Researcher: How does a helical binder grip a surface where exposed aromatic rings lie among charged groups and backbone atoms that would otherwise bond to water? The target is a protein-tyrosine-phosphatase from Salisediminibacterium, and the binder is a 92-residue minibinder.

Target: MIEVMFVCLGNICRSPMAEAIMKHKLKEKGLENQVRVTSSGTGNWHIGKRPHEGTLEILDMHGIDHEGMTGSQVKSEDFRTFDYLIALDSSNEANLLRIRPDDAKAKIIRLLSFSKQFNDHDVPDPYFTGNFREVYEMIDEAVERFILEITE

Starting binder: ESEEIKRLKKIRWILYLIGKSIEYKIYFLHEEIQKIEKEIEKLKKEGKGKKEIKKLKKKKRILEAKIKKKEKKAEKYIKVARKVNKRIEELQ

Co-folded model of the target and the binder:
Amino acid sequence: MIEVMFVCLGNICRSPMAEAIMKHKLKEKGLENQVRVTSSGTGNWHIGKRPHEGTLEILDMHGIDHEGMTGSQVKSEDFRTFDYLIALDSSNEANLLRIRPDDAKAKIIRLLSFSKQFNDHDVPDPYFTGNFREVYEMIDEAVERFILEITE
Amino acid sequence: ESEEIKRLKKIRWILYLIGKSIEYKIYFLHEEIQKIEKEIEKLKKEGKGKKEIKKLKKKKRILEAKIKKKEKKAEKYIKVARKVNKRIEELQ
């Protein structure tokens, strides 16, 4: 079982979207029993909250399930139990590296590093831009390549 | 790409950086509050430090006020950034 956690700051826009997209693709590929996916945030002020309405809307437009998703905060244990902590941007990556415990096993990787088109970019925060469609397109492409990388 | 779109994209990037900077200041204030909460819990378990607990609670309230002020500031930048992004979409 490969354990994957998507991480952004608040866990209401980008990382829940990535989680939902990856779960959907894994189910379509018949890989849902090989890879476990969740998401979290480095901040604590959205714990227990549902994803942003813009994220839910874009997922609904693509027929992607999002039932039961609630925000959580990254814990020290997550660095020891997950295989991958996937950061949505360079700031998320730097923050994960700052709080990483000495005995961490997880690989900390920036999501768009898997993208052919956007490998030197960050996923923009749609809370600030209002553009959830752009974010969806970036995440969708990068997650597809990430699945291929980890499942062969 | 028109010069107007290039200028608007530069403005959008600057507003984005300012907004994210404020958001990270809020994040670090929350982190400081968590440390204060842990210290208060420790003192309560030891059954001492009533004066220290009062000082820590006051410090926590000051930090919470700083967060609220920064949230209002960030909201102003978010509103402007969203308007700029919508303008770019209209021109494309």

Modeller: Two binder helices face that surface, the first making most of the contacts. Every structure, gain, loss and neutral result here is a computational estimate, not a measurement.

Researcher: Take Y24->Q, in the first helix. The binder's tyrosine rests against target L9 and S91.

Modeller: The substitution is predicted to stabilize the complex, and this design becomes the parent. Q24 hydrogen-bonds to target S91 and N95, so an amide probably suits this polar patch better than a ring. Elsewhere, binder R12 reaches target T129 and E134, while binder K20 leaves F128 and trades its salt bridge with D125 for one with D89.

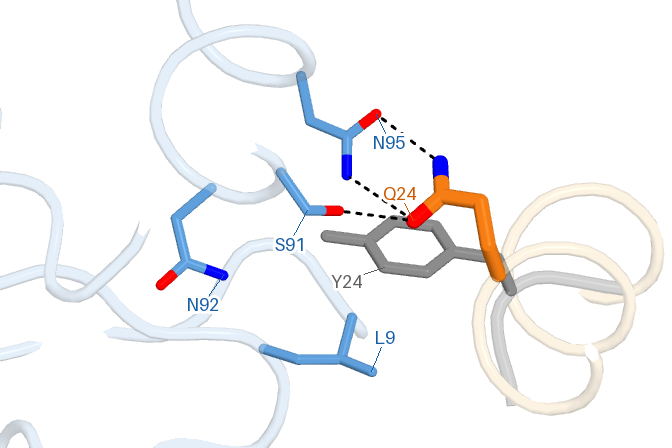
Y24->Q beside target L9, S91, N92 and N95, with the old side chain gray, the new one orange and target residues blue. Here and below, any dashes link polar atoms that lie close in one sampled model; a bond that most other predictions lack is treated as absent in the text.

Researcher: What about R12->D/Y16->W/N85->Y? R12 touches target T129 and pairs with E134. Y16 covers P124, D125, F128 and T129, bonding to the D125 backbone. N85, in the second helix, meets T129 and bonds to N131.

Modeller: Together they are predicted to be severely damaging. No reliable binding arrangement emerges, so there are no new contacts to read. Aspartate might repel target E134, but no single substitution can be blamed.

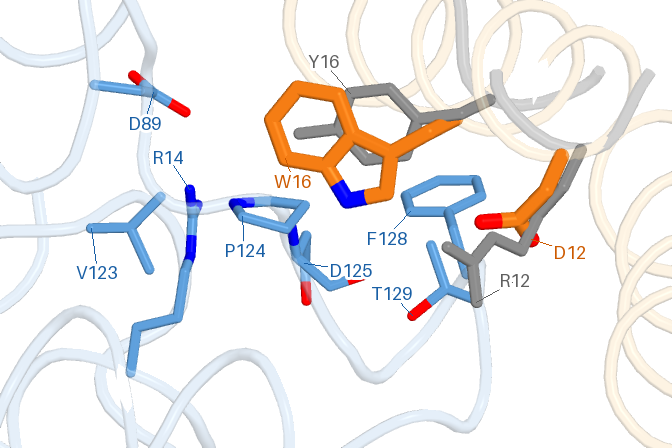
Y16->W and R12->D laid onto the parent's pose, near target D89, P124, D125, F128 and T129.

Researcher: And E23->I? This binder glutamate touches target L9 and F128, close to the like charge of D125.

Modeller: That is predicted to destabilize the complex. I23 keeps F128 but loses L9, and binder Q24 loses its bond to S91. Those losses may outweigh the relief from charge repulsion.

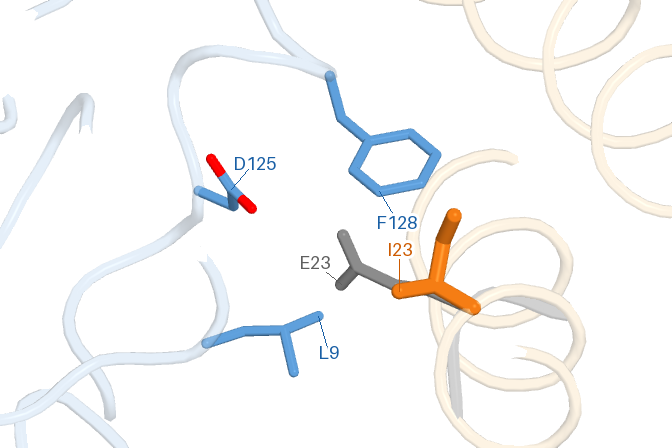
E23->I with target L9, D125 and F128.

Researcher: In the second helix, R82 hydrogen-bonds to the backbone of target Y127. What does R82->Y do?

Modeller: It is predicted to be damaging. Tyrosine lies against target T129 and G130, apparently a poor exchange for the backbone bond. Binder R12 also loses T129 and E134, and binder F28 loses R98.

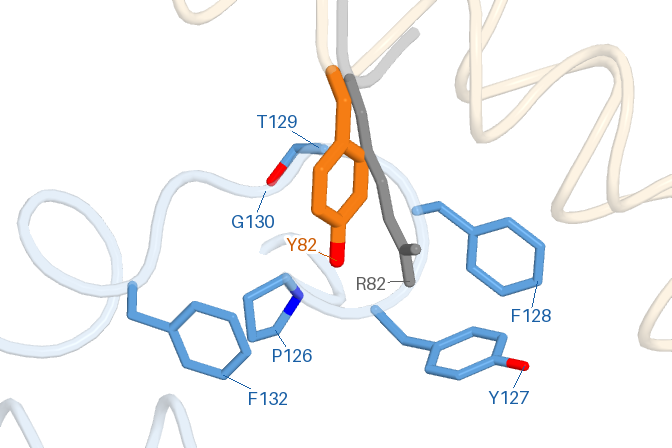
R82->Y with target Y127, F128, T129 and G130.

Researcher: Would R82->N differ, putting a small polar group in place of that same backbone contact?

Modeller: This design is predicted to destabilize the complex greatly. Asparagine only grazes target F128, T129 and G130, and is probably too short to bond with Y127.

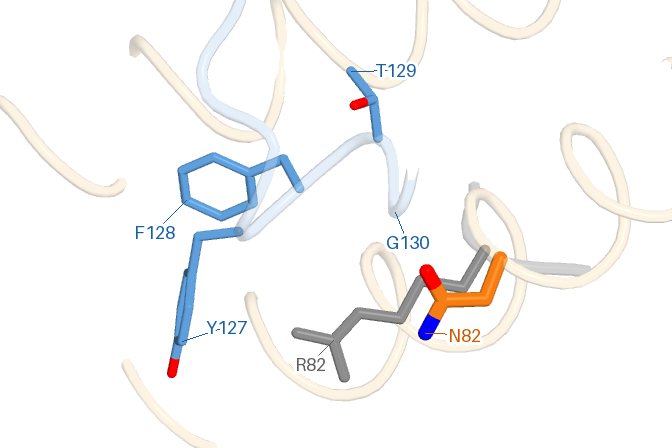
R82->N with target Y127, F128, T129 and G130.

Researcher: Consider R12->H, at the arginine that touches target T129 and forms a salt bridge with E134.

Modeller: Histidine is predicted to be tolerated, with no clear gain, so the parent stays. H12 keeps touching T129 and bonds to its backbone, which may compensate for the missing salt bridge.

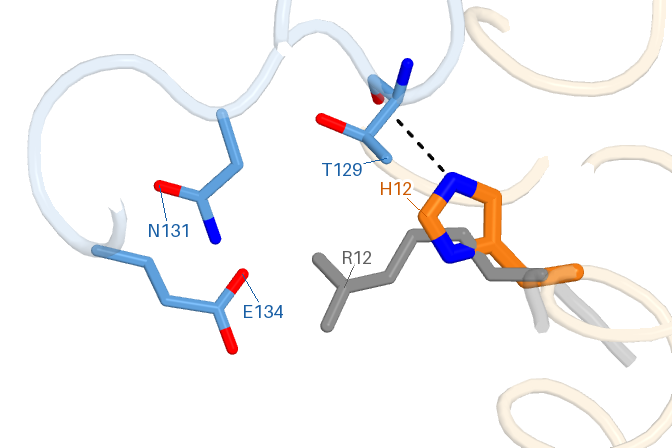
R12->H with target T129, N131 and E134.

Researcher: How does K20->R/E23->I/I78->M fare? K20 pairs with target D89 but sits near the positive R14. E23 touches L9 and F128 near D125, and I78, in the second helix, leans on Y127 and F128.

Modeller: The combination is predicted to be advantageous and becomes the parent. R20 forms salt bridges with target D89 and D122, I23 touches F128, and M78 retains Y127 and F128. Binder A81 also reaches F128. Arginine's broad charged group plausibly suits the paired acids, but its contribution is not isolated. E23->I was unfavorable alone, so it may be helped by its partners or merely carried along.

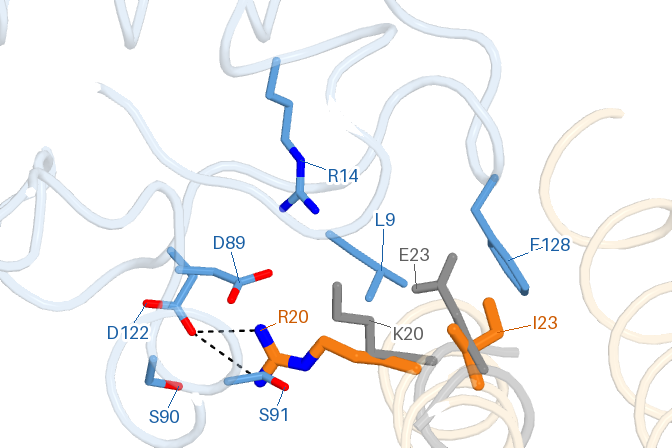
K20->R and E23->I with target L9, R14, D89, D122 and F128.

Researcher: Binder Y27 nestles among target L9, T42, G43, W45 and N95 and hydrogen-bonds to R98. What happens with Y27->K?

Modeller: It is predicted to be highly damaging. Lysine still touches L9, T42 and W45, but loses G43, N95 and the hydrogen bond. It also brings positive charge near target R98, which likely compounds the loss of the ring.

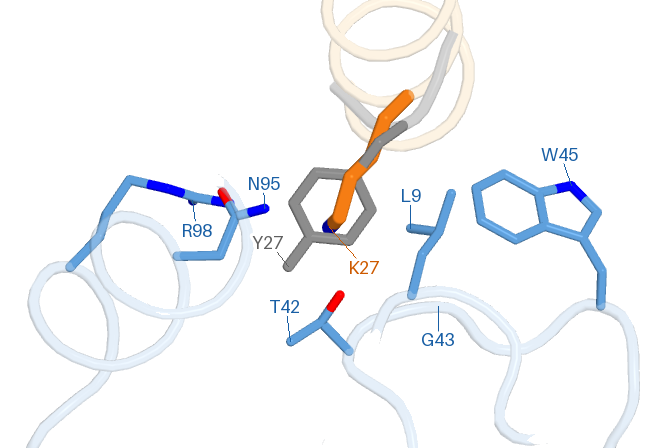
Y27->K with target L9, T42, G43, W45, N95 and R98.

Researcher: And Q34->I, further along the first helix? In this parent, the glutamine only brushes target N44 and Q73.

Modeller: The change is predicted to be tolerated, about level with the parent, and is not kept. Isoleucine just skims N44, suggesting that this edge position contributes little.

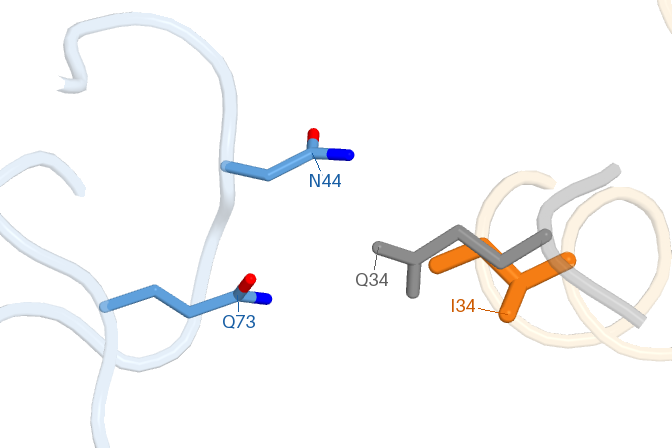
Q34->I with target N44 and Q73.

Researcher: What of I23->L/Q24->Y/Q34->E? I23 touches target F128, Q24 bonds to S91 and N95, and Q34 lightly meets N44 and Q73.

Modeller: This set is predicted to destabilize the complex. L23 scarcely reaches L9 and F128. Y24 lies against L9, S91 and N95 and bonds to N92, while E34 bonds to N44. The new hydrogen bonds do not explain the decline. It fits the earlier preference for glutamine at 24, though the other substitutions may contribute.

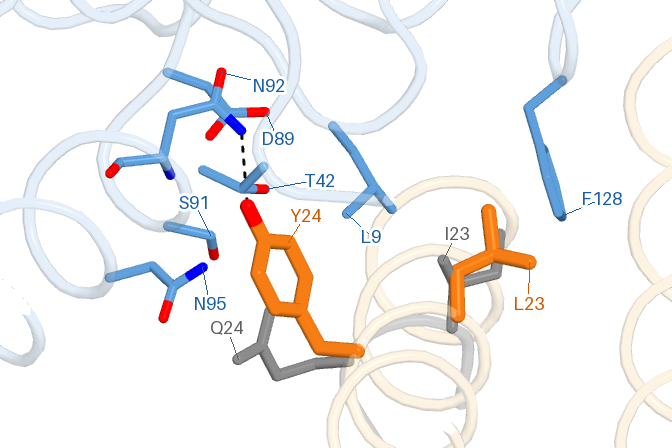
Q24->Y and I23->L with target L9, S91, N92, N95 and F128.

Researcher: Now Y27->S, at the binder ring that spans target L9, T42, G43, W45 and N95 and bonds to R98?

Modeller: Serine is predicted to be damaging. It touches only W45, so a hydroxyl without the ring's bulk and reach seems insufficient. The penalty is smaller than with lysine, perhaps because serine adds no repulsion.

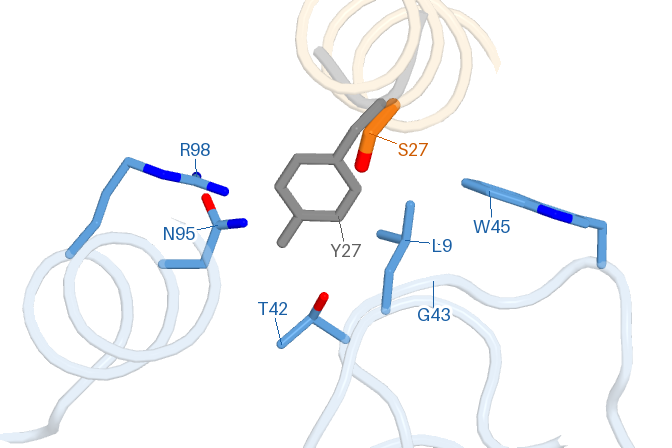
Y27->S with target L9, T42, G43, W45, N95 and R98.

Researcher: How about R82->F, where arginine still bonds to the target Y127 backbone?

Modeller: Phenylalanine is predicted to destabilize the complex severely. It settles against target F128, T129 and G130, and binder Y16 loses its bond to the D125 backbone. Every replacement tried at 82 gives up the Y127 bond, which suggests that a long hydrogen-bond donor matters more here than added packing.

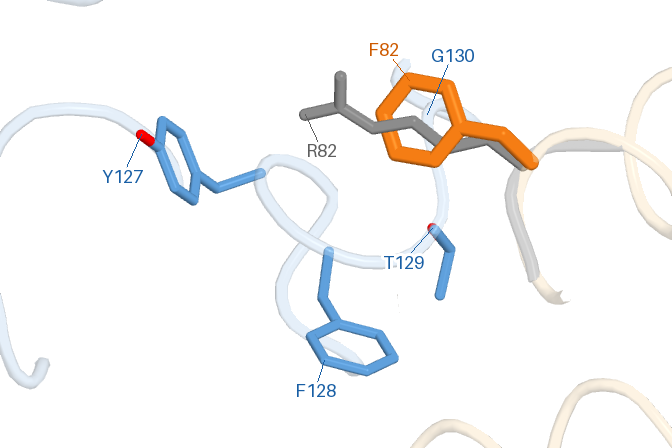
R82->F with target Y127, F128, T129 and G130.

Researcher: What does Y16->W do alone? The binder's tyrosine covers target P124, D125, F128 and T129 and bonds to the D125 backbone.

Modeller: It is predicted to be advantageous, and becomes the parent. W16 gives up T129 and the backbone bond but extends to D89 and D122, while keeping P124, D125 and F128. Binder W13 also reaches D122. The larger ring probably covers this loop more fully. That shifts suspicion for the earlier lost pose toward R12->D or N85->Y, although the parent differed then.

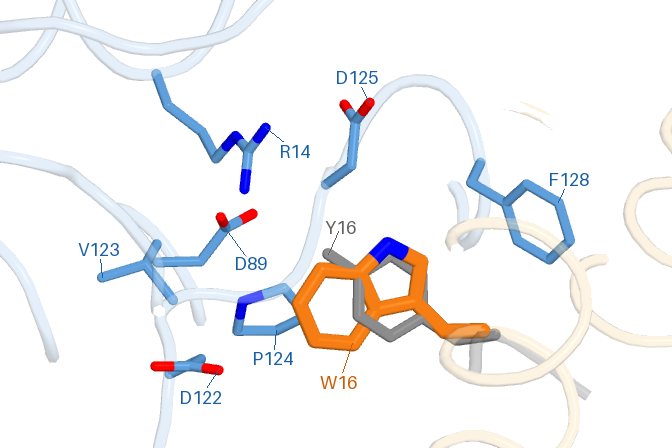
Y16->W with target D89, D122, P124, D125 and F128.

Researcher: Binder F28 rests against target R98. What is the effect of F28->Y?

Modeller: Tyrosine is predicted to be tolerated, without benefit, so phenylalanine stays. Either ring lies against R98, and the added hydroxyl finds no bonding partner on the target.

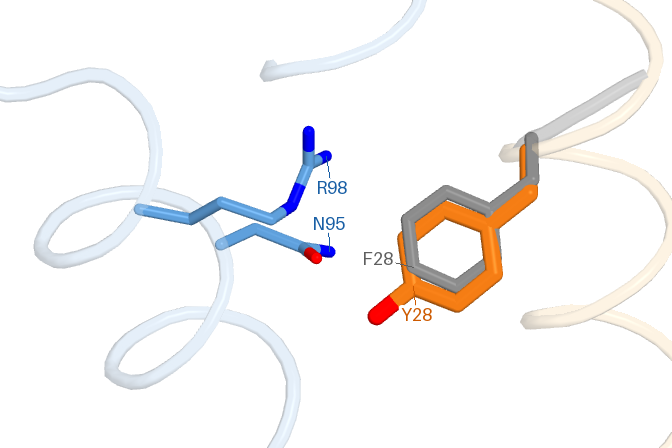
F28->Y with target N95 and R98.

Researcher: And G19->L? This first-helix glycine hardly contacts target F128.

Modeller: The substitution is predicted to be damaging. Leucine does reach F128, but binder A81 loses that ring, R20 loses its salt bridge with D89, and N85 exchanges its N131 bond for one to the G130 backbone. The added bulk seems to displace its neighbors.

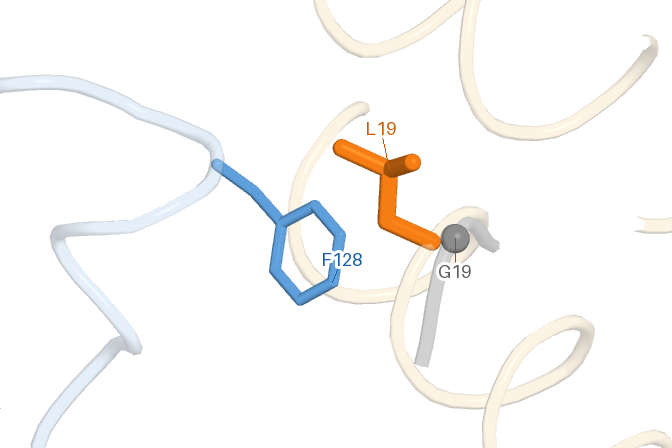
G19->L with target F128.

Researcher: What about G19->M, a more flexible side chain at that same faint contact with F128?

Modeller: Methionine is also predicted to destabilize the complex. It touches target F128, but binder W16 and A81 both lose that contact, and R20 again loses D89. Glycine probably leaves room that the surrounding contacts need.

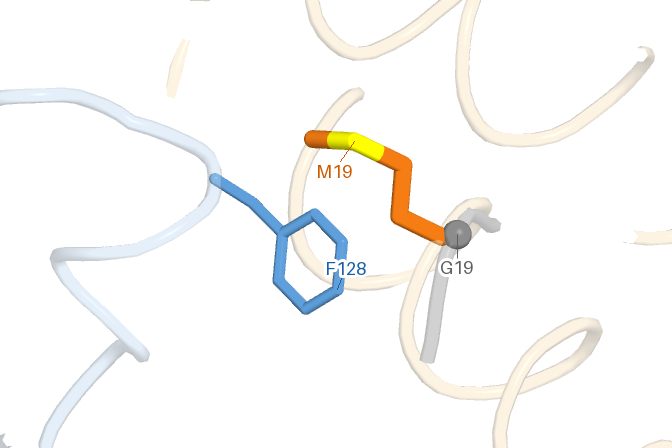
G19->M with target F128.

Researcher: Which design comes out best overall?

Modeller: The one carrying Y16->W/K20->R/E23->I/Y24->Q/I78->M. It has a confidently modelled interface and is predicted to stabilize the complex greatly relative to the start.

Final binder: ESEEIKRLKKIRWILWLIGRSIIQKIYFLHEEIQKIEKEIEKLKKEGKGKKEIKKLKKKKRILEAKIKKKEKKAEKYMKVARKVNKRIEELQ

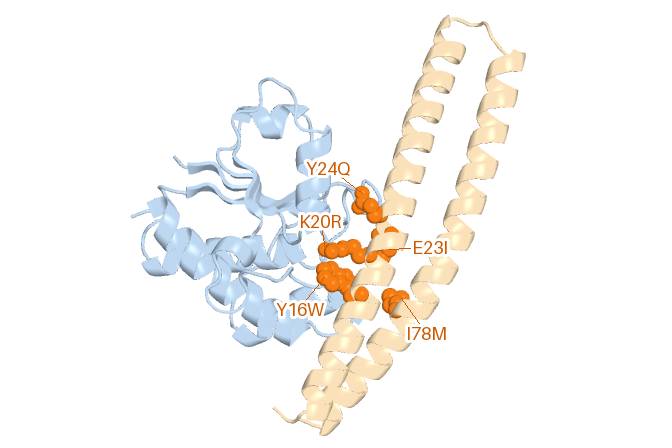
The final complex, with the target pale blue, the binder pale orange and side chains that differ from the start as orange spheres.

Researcher: What does this target want from a binder?

Modeller: The predictions favor tryptophan at binder position 16 over the target loop around P124, glutamine at 24 for S91 and N95, tyrosine at 27 between W45 and R98, and arginine at 82 for the Y127 backbone. They also favor arginine at 20 between D89 and D122, with nonpolar residues at 23 and 78 against F128, though only as a set. Positions 12, 28 and 34 accept the single substitutions tried. The things to avoid are bulk at 19, a small or positive side chain at 27, and a ring or short amide at 82.